# Substitutions in a minibinder against Mediator subunit 28

The target is Mediator of RNA polymerase II transcription subunit 28, from Digenea.

Target sequence: MDEDEEVFSALETQLDNIFMVLSSTGSSDSGLSESQHGLNDKHMASFLDACRKMDSWFIKKRLALSTYCQDYALKEEIDALNAECARKEKLAQELKMRIEDYSKSIEVIVDQFTKDMPFLD

Starting binder: GPMTPQEKFERVHDREERLLRSLDRLVRVQRRMRRHADAGDDEAAAADRAEFRAVLDEVFRDFAALRRAAQEL

This is the structural model for those sequences.
Amino acid sequence: MDEDEEVFSALETQLDNIFMVLSSTGSSDSGLSESQHGLNDKHMASFLDACRKMDSWFIKKRLALSTYCQDYALKEEIDALNAECARKEKLAQELKMRIEDYSKSIEVIVDQFTKDMPFLD
Amino acid sequence: GPMTPQEKFERVHDREERLLRSLDRLVRVQRRMRRHADAGDDEAAAADRAEFRAVLDEVFRDFAALRRAAQEL
Repeated sequence: MDEDEEVFSALETQLDNIFMVLSSTGSSDSGLSESQHGLNDKHMASFLDACRKMDSWFIKKRLALSTYCQDYALKEEIDALNAECARKEKLAQELKMRIEDYSKSIEVIVDQFTKDMPFLD
Repeated sequence: GPMTPQEKFERVHDREERLLRSLDRLVRVQRRMRRHADAGDDEAAAADRAEFRAVLDEVFRDFAALRRAAQEL
């Protein structure tokens, strides 16, 4: 975490430096020197260097987050599939019990016919 | 409610893209301002300076948003 704060602090410092230069340029003496009253190559080079460090930080962080998020997404998919399997197993057991109940009911009806009509052959 | 890790990743990525676009715009405006100043077009350079300040404010806002999103990971 300290390196995260260092990257953000470095970029924030360079943004503040640019902002200060812009503010002082707006109030500078017009007769002194025009080349001294704006953003110069040194300011831009320091700013671009901080941007490169930030780009490197983004790349590292994106790789770490992508790996973490991929693992989390796979775990959620596995959990959802297991829940669906459990629901289907419960439905199969309920259907099995219904079929067994129907079979018992049919046996009772057949037994009644056999008892009521023993002479039919 | 609480954000999933995937939602947090997407938010950081969105904030990063926004910041990179505003930074690119800041660099382009600075280059245009230098060209107009070198050509002696002071009115165009003054307009560019105003745009640079506006884009710089946007960069500060985008940076703060990215920093906040990154801290919530």

Every structure and binding outcome here is computed, and none is measured.

## Helix ends and the target's Phe8 and Phe58

The first mutant pairs V12A on the binder's first helix with Q71R on its second. The old contacts are unknown, because the starting design cannot be placed reliably on the target. This variant is predicted to bind more tightly and becomes the incumbent, the design that subsequent mutants build on. Ala12 rests against target Phe58, and Arg71 forms a salt bridge with target Glu5. A smaller side chain may make room for the ring, and the charge pair may anchor the second helix, but their contributions cannot be separated.

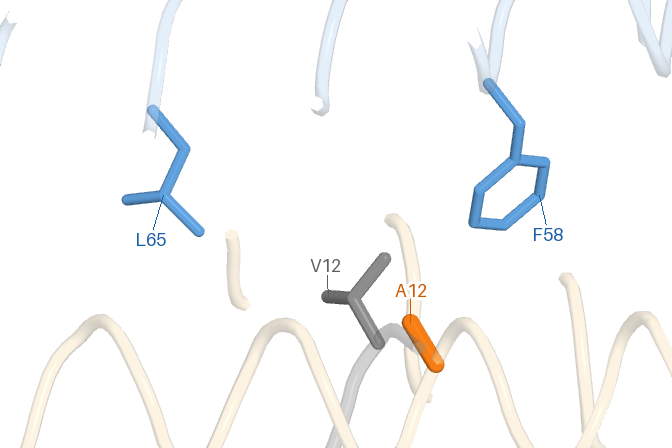
V12A beside target Phe58 and Leu65, with the old side chain gray, the new one orange and target residues blue. The close-ups each come from a single predicted structure, whose polar contacts are dashed; the discussion ignores those that don't recur across predictions.

F63M and R67Y alter the second helix, where binder Phe63 lies against target Phe8, Leu11, Glu12 and Leu15. Binder Arg67 pairs with the target's Glu5 and Glu12, hydrogen-bonds to its Ser9 and touches its Phe8. With both substitutions in place, predicted binding is far weaker than the incumbent's. No reliable pose remains, plausibly because aromatic packing and charge pairing are removed together.

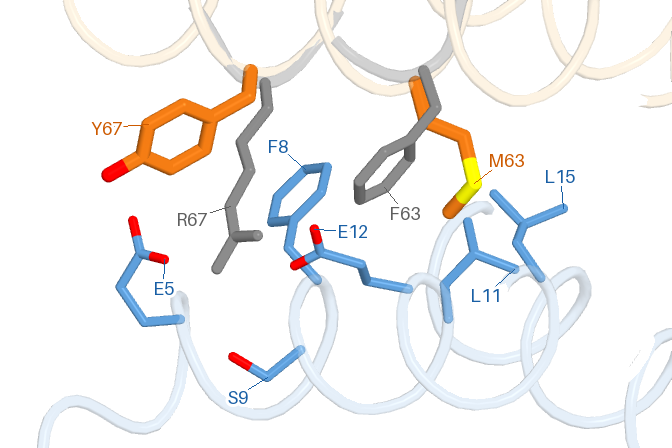
F63M and R67Y laid onto the earlier pose, with target Glu5, Phe8, Ser9, Leu11, Glu12 and Leu15.

P5V replaces a proline early in the first helix that only grazes target Leu65. I'd call it a loser for predicted binding. The mutant has no dependable placement, which so marginal a contact does not explain.

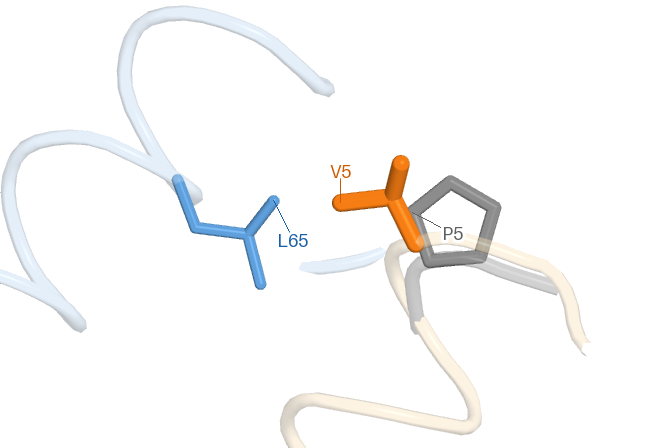
P5V near target Leu65.

P5L changes the same proline, together with E16M. Binder Glu16 leans on target Phe58, close to the like charge of target Asp55. Honestly, this mutant looks like a step backward in the prediction, and its pose is uncertain. Losing the proline may outweigh any relief of repulsion, though either substitution could be responsible.

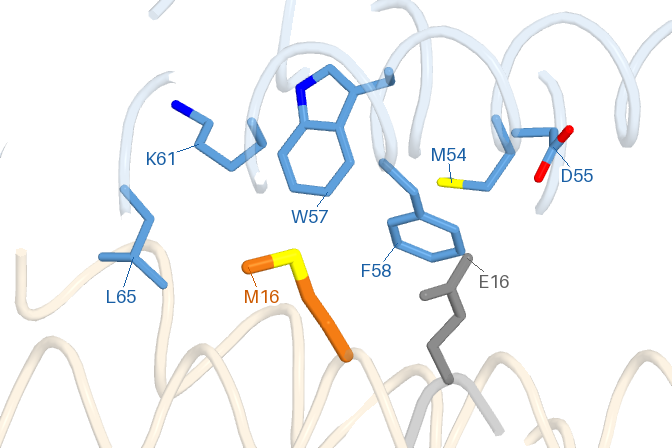
E16M among target Met54, Asp55, Trp57, Phe58, Lys61 and Leu65.

E16V comes with L66M, which replaces a second-helix leucine touching target Phe8 and Phe58. The pair yields a binder expected to grip less firmly than the incumbent, again without a trustworthy pose. Valine is a poor helix former, and methionine may fit the two rings less well, but neither explanation is tested alone.

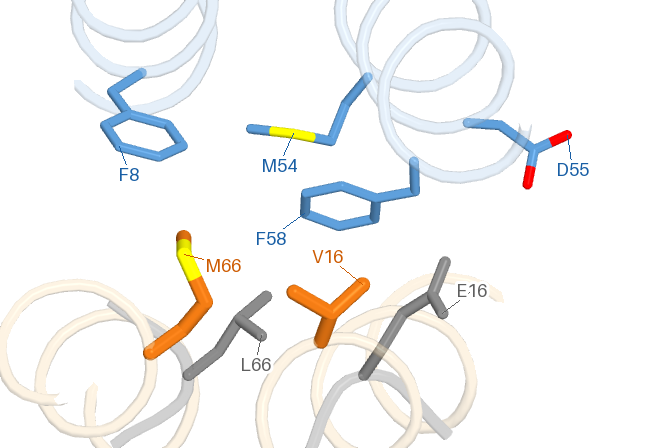
L66M and E16V with target Phe8, Met54, Asp55 and Phe58.

A70P changes a second-helix alanine nestled against target Phe8 and Trp57. The binder carrying it falls far short of the incumbent in computed binding and cannot be placed with confidence. Proline lacks the backbone amide hydrogen a helix needs, so it probably distorts this stretch.

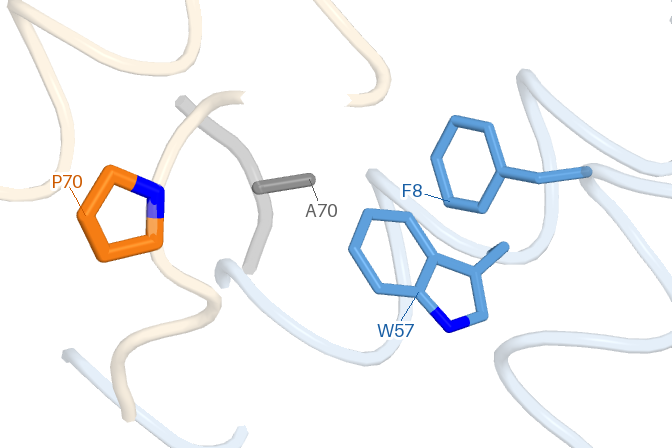
A70P laid onto the earlier pose, beside target Phe8 and Trp57.

E16K, on its own, reverses the charge of the binder glutamate next to target Asp55 and Phe58. This variant is predicted to bind more tightly and becomes the incumbent. Lys16 forms a salt bridge with target Asp55 and lies along target Met54 and Phe58. Turning repulsion into attraction is the likely gain, something neither methionine nor valine offers. Elsewhere, binder Gln6 picks up target Leu65, while binder His13, Leu19 and Arg49 lose their links to target Arg62, Met54 and Thr25, respectively.

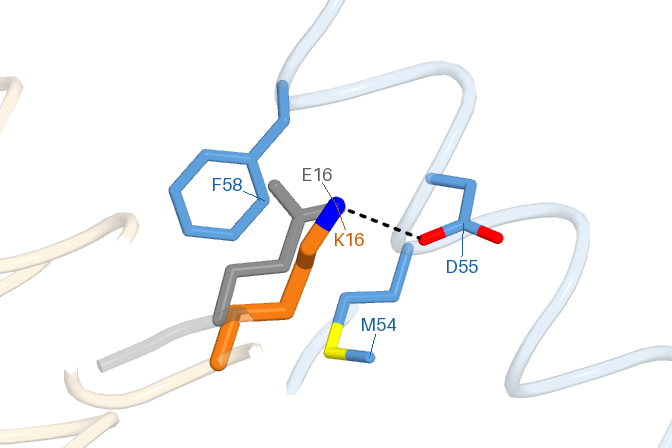
E16K with target Met54, Asp55 and Phe58.

## The target's Thr25 to Leu39 stretch

R34F replaces an arginine late in the first helix that just brushes target His37 and Leu39. With it in place, modelled binding is about the same as the incumbent's, and it is not kept. The ring reaches target Thr25, Leu32, His37 and Gly38, so extra contact here need not bring a benefit.

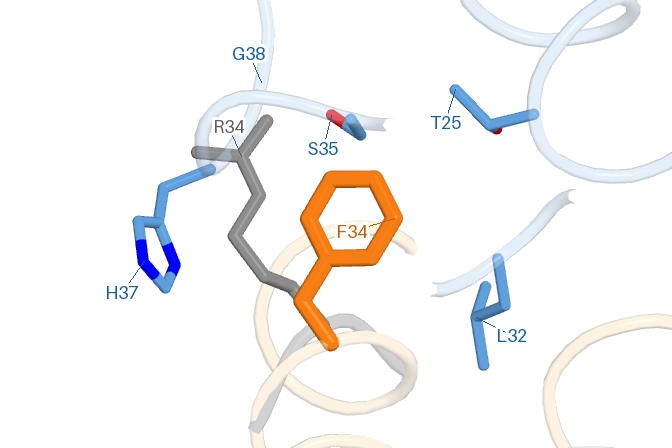
R34F with the old binder laid onto the new pose, showing target Thr25, Leu32, Ser35, His37 and Gly38.

R49H shortens a second-helix arginine in glancing contact with target Gly26 and Leu32. I'd call it neutral for predicted binding, and the incumbent stays. His49 finds no lasting partner, suggesting that the arginine contributes little in this design.

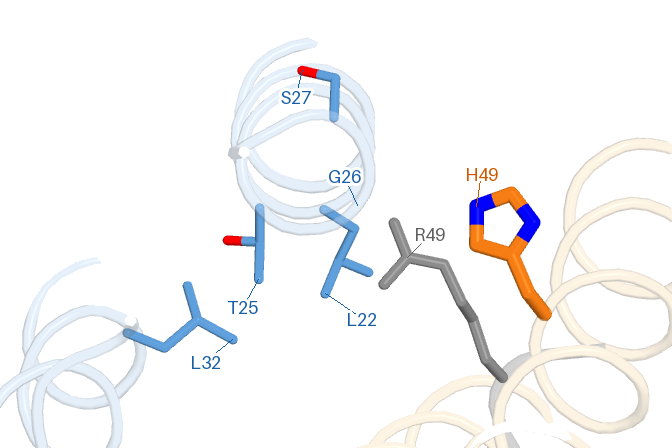
R49H near target Leu22, Thr25, Gly26, Ser27 and Leu32.

## Around the binder's Phe9 and Phe63

F9E and E10G come together on the first helix. Binder Phe9 sits among target Phe58, Lys61, Arg62 and Leu65, while binder Glu10 hardly reaches that arginine. Frankly, the prediction makes this mutant a step backward. Glu9 pairs with target Arg62 and still touches target Leu65, but loses the other two partners, and nearby contacts reshuffle. A salt bridge may be poor compensation for the ring, although glycine could also loosen the helix.

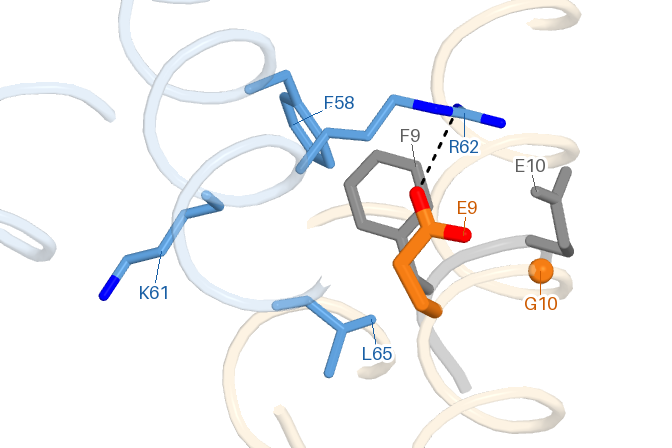
F9E and E10G with target Phe58, Lys61, Arg62 and Leu65.

F63M returns with R71N, changing the binder ring beside target Phe8 and the arginine paired with target Glu5. These yield a binder predicted to hold less firmly than the incumbent. Met63 keeps target Leu11, Glu12 and Leu15 but misses Phe8, and Asn71 has no stable contact. Binder Arg67 also loses its hydrogen bond to target Ser9, and binder Ala70 leaves target Trp57. Either substitution could be loosening this end of the helix.

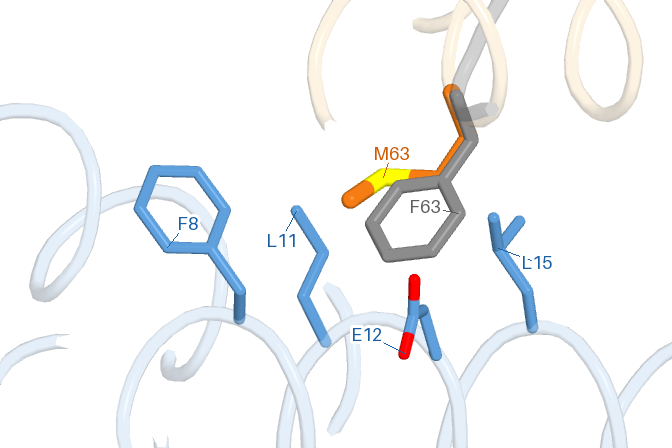
F63M with target Phe8, Leu11, Glu12 and Leu15.

H13E replaces a first-helix histidine resting on target Phe58. The binder carrying it roughly matches the incumbent in computed binding and is not retained. Glu13 keeps that contact and adds a salt bridge to target Arg62, while binder Gln6 loses target Leu65. Perhaps the new pair only repays the cost of stripping water from its charges.

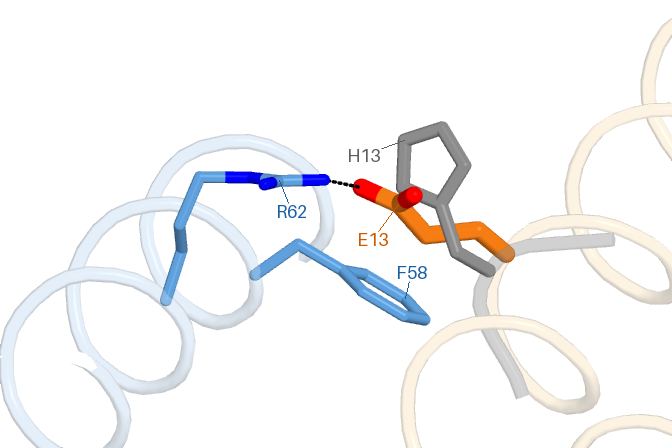
H13E with target Phe58 and Arg62.

F63H changes only the binder ring that meets target Phe8, Leu11, Glu12 and Leu15. This variant is predicted to bind far less tightly than the incumbent. Like methionine, histidine loses target Phe8 and keeps the rest. Farther off, binder Arg34 gains a salt bridge to target Asp41, while binder Gln6 and Lys16 lose some packing. I infer that this largely hydrophobic patch needs a full-sized nonpolar ring.

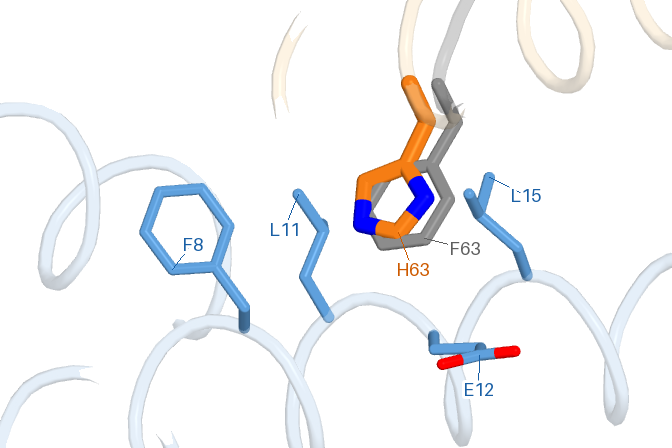
F63H with target Phe8, Leu11, Glu12 and Leu15.

## The target's His37 to Cys51 stretch

D38Y replaces an aspartate at the end of the first helix that scarcely meets target His37. With it in place, expected binding is about unchanged, and the incumbent stands. Tyr38 makes no persistent contact, probably because it lies beyond the useful edge of the interface.

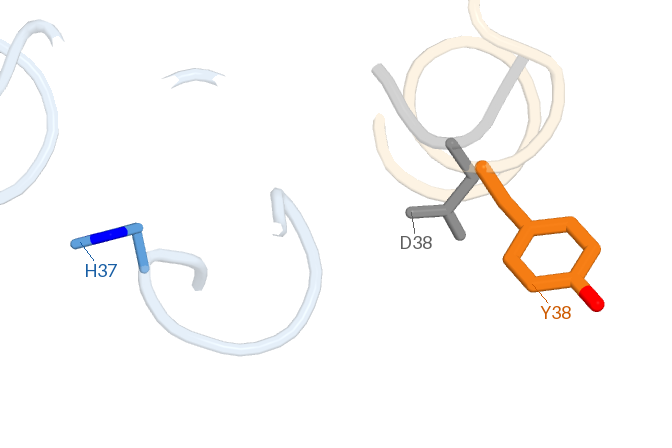
D38Y near target His37.

L23R changes a leucine midway along the first helix that touches target Phe47. I'd call it a winner for predicted binding, by a large margin, and it becomes the incumbent. Arg23 extends across target Phe47, Leu48 and Cys51. Along the same helix, binder Val27 now meets target Leu48, binder Gln30 meets target Met44, and binder Arg34 pairs with target Asp41. Arg23 makes no salt bridge itself, so the likely benefit is its reach: the long side chain offers packing surface and may help seat the helix.

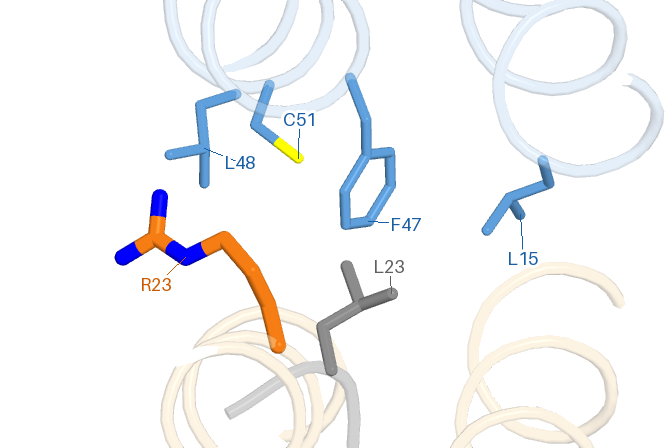
L23R with target Leu15, Phe47, Leu48 and Cys51.

## Around the target's Phe58, Phe19 and Asp41

F9Y adds a hydroxyl to the binder ring beside target Phe58, while F60R replaces a second-helix ring lying on target Leu15 and Phe19. Honestly, this mutant looks like a wash in the prediction, and it is not carried forward. Tyr9 preserves the old packing and hydrogen-bonds to the backbone of target Phe58. Arg60 keeps the target's Phe19 but trades its Leu15 for a salt bridge with its Asp16. Both substitutions may be neutral, or their effects may cancel.

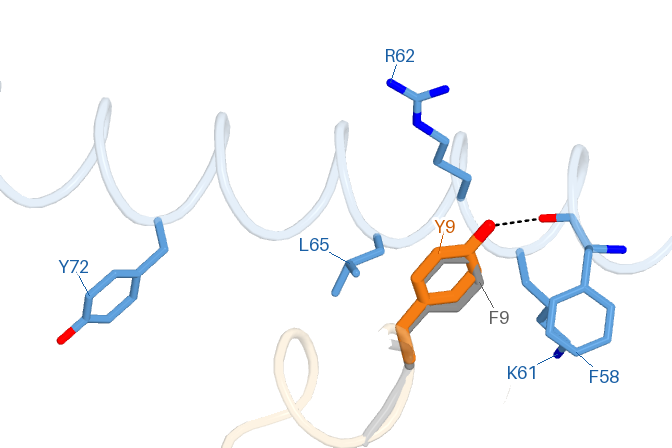
F9Y with target Phe58, Lys61, Arg62, Leu65 and Tyr72.

R34N replaces the binder arginine now paired with target Asp41. It yields a binder modelled to grip about as firmly, so the incumbent stays. Asn34 hydrogen-bonds to target His37 and Asp41 and rests against that histidine, while binder Val27 gains target Met44. These contacts may make up for the salt bridge, or the position may simply matter little.

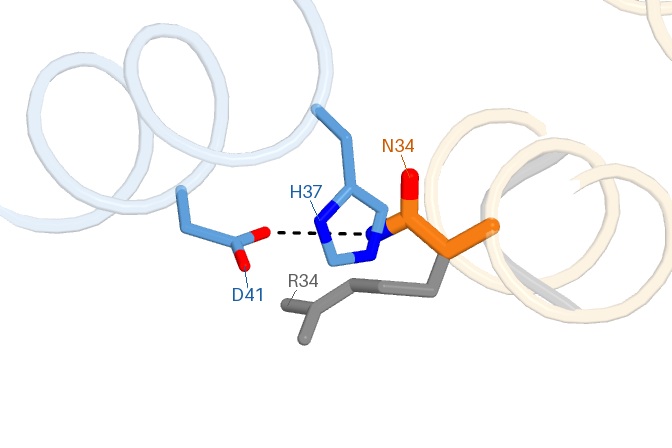
R34N with target His37 and Asp41.

## The whole interface

The best design carries V12A, E16K, L23R and Q71R, and is predicted to bind far better than the start, with a confidently modelled interface.

Final sequence: GPMTPQEKFERAHDRKERLLRSRDRLVRVQRRMRRHADAGDDEAAAADRAEFRAVLDEVFRDFAALRRAAREL

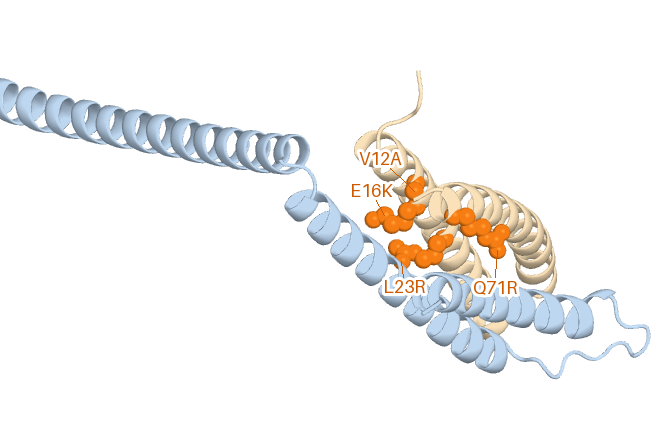
The final complex, with the target pale blue, the binder pale orange and side chains that differ from the start as orange spheres.

The predictions favor two helices covering the target's hydrophobic surface, with positive side chains meeting the acids alongside it. On the binder's first helix, the clearest preferences are Arg23, reaching across target Phe47, Leu48 and Cys51, and Lys16, opposite target Asp55. An aromatic ring at binder position 9 and a small residue at 12 appear to suit target Phe58, although that evidence comes from paired substitutions.

On the second helix, the predictions favor phenylalanine at 63 against target Phe8, with alanine at 70 nearby. Binder Leu66, and the arginines at 67 and 71 facing the target's glutamates, also seem worth keeping, again on paired evidence. Binder positions 13, 34, 38 and 49 tolerate the substitutions tried, without predicted gain.

The predictions argue against an acid at binder position 16, a smaller polar ring at 63, proline at 70, and replacing the proline at 5. They also caution against judging a substitution by its new contacts alone, since added packing or an extra salt bridge can leave computed binding where it was.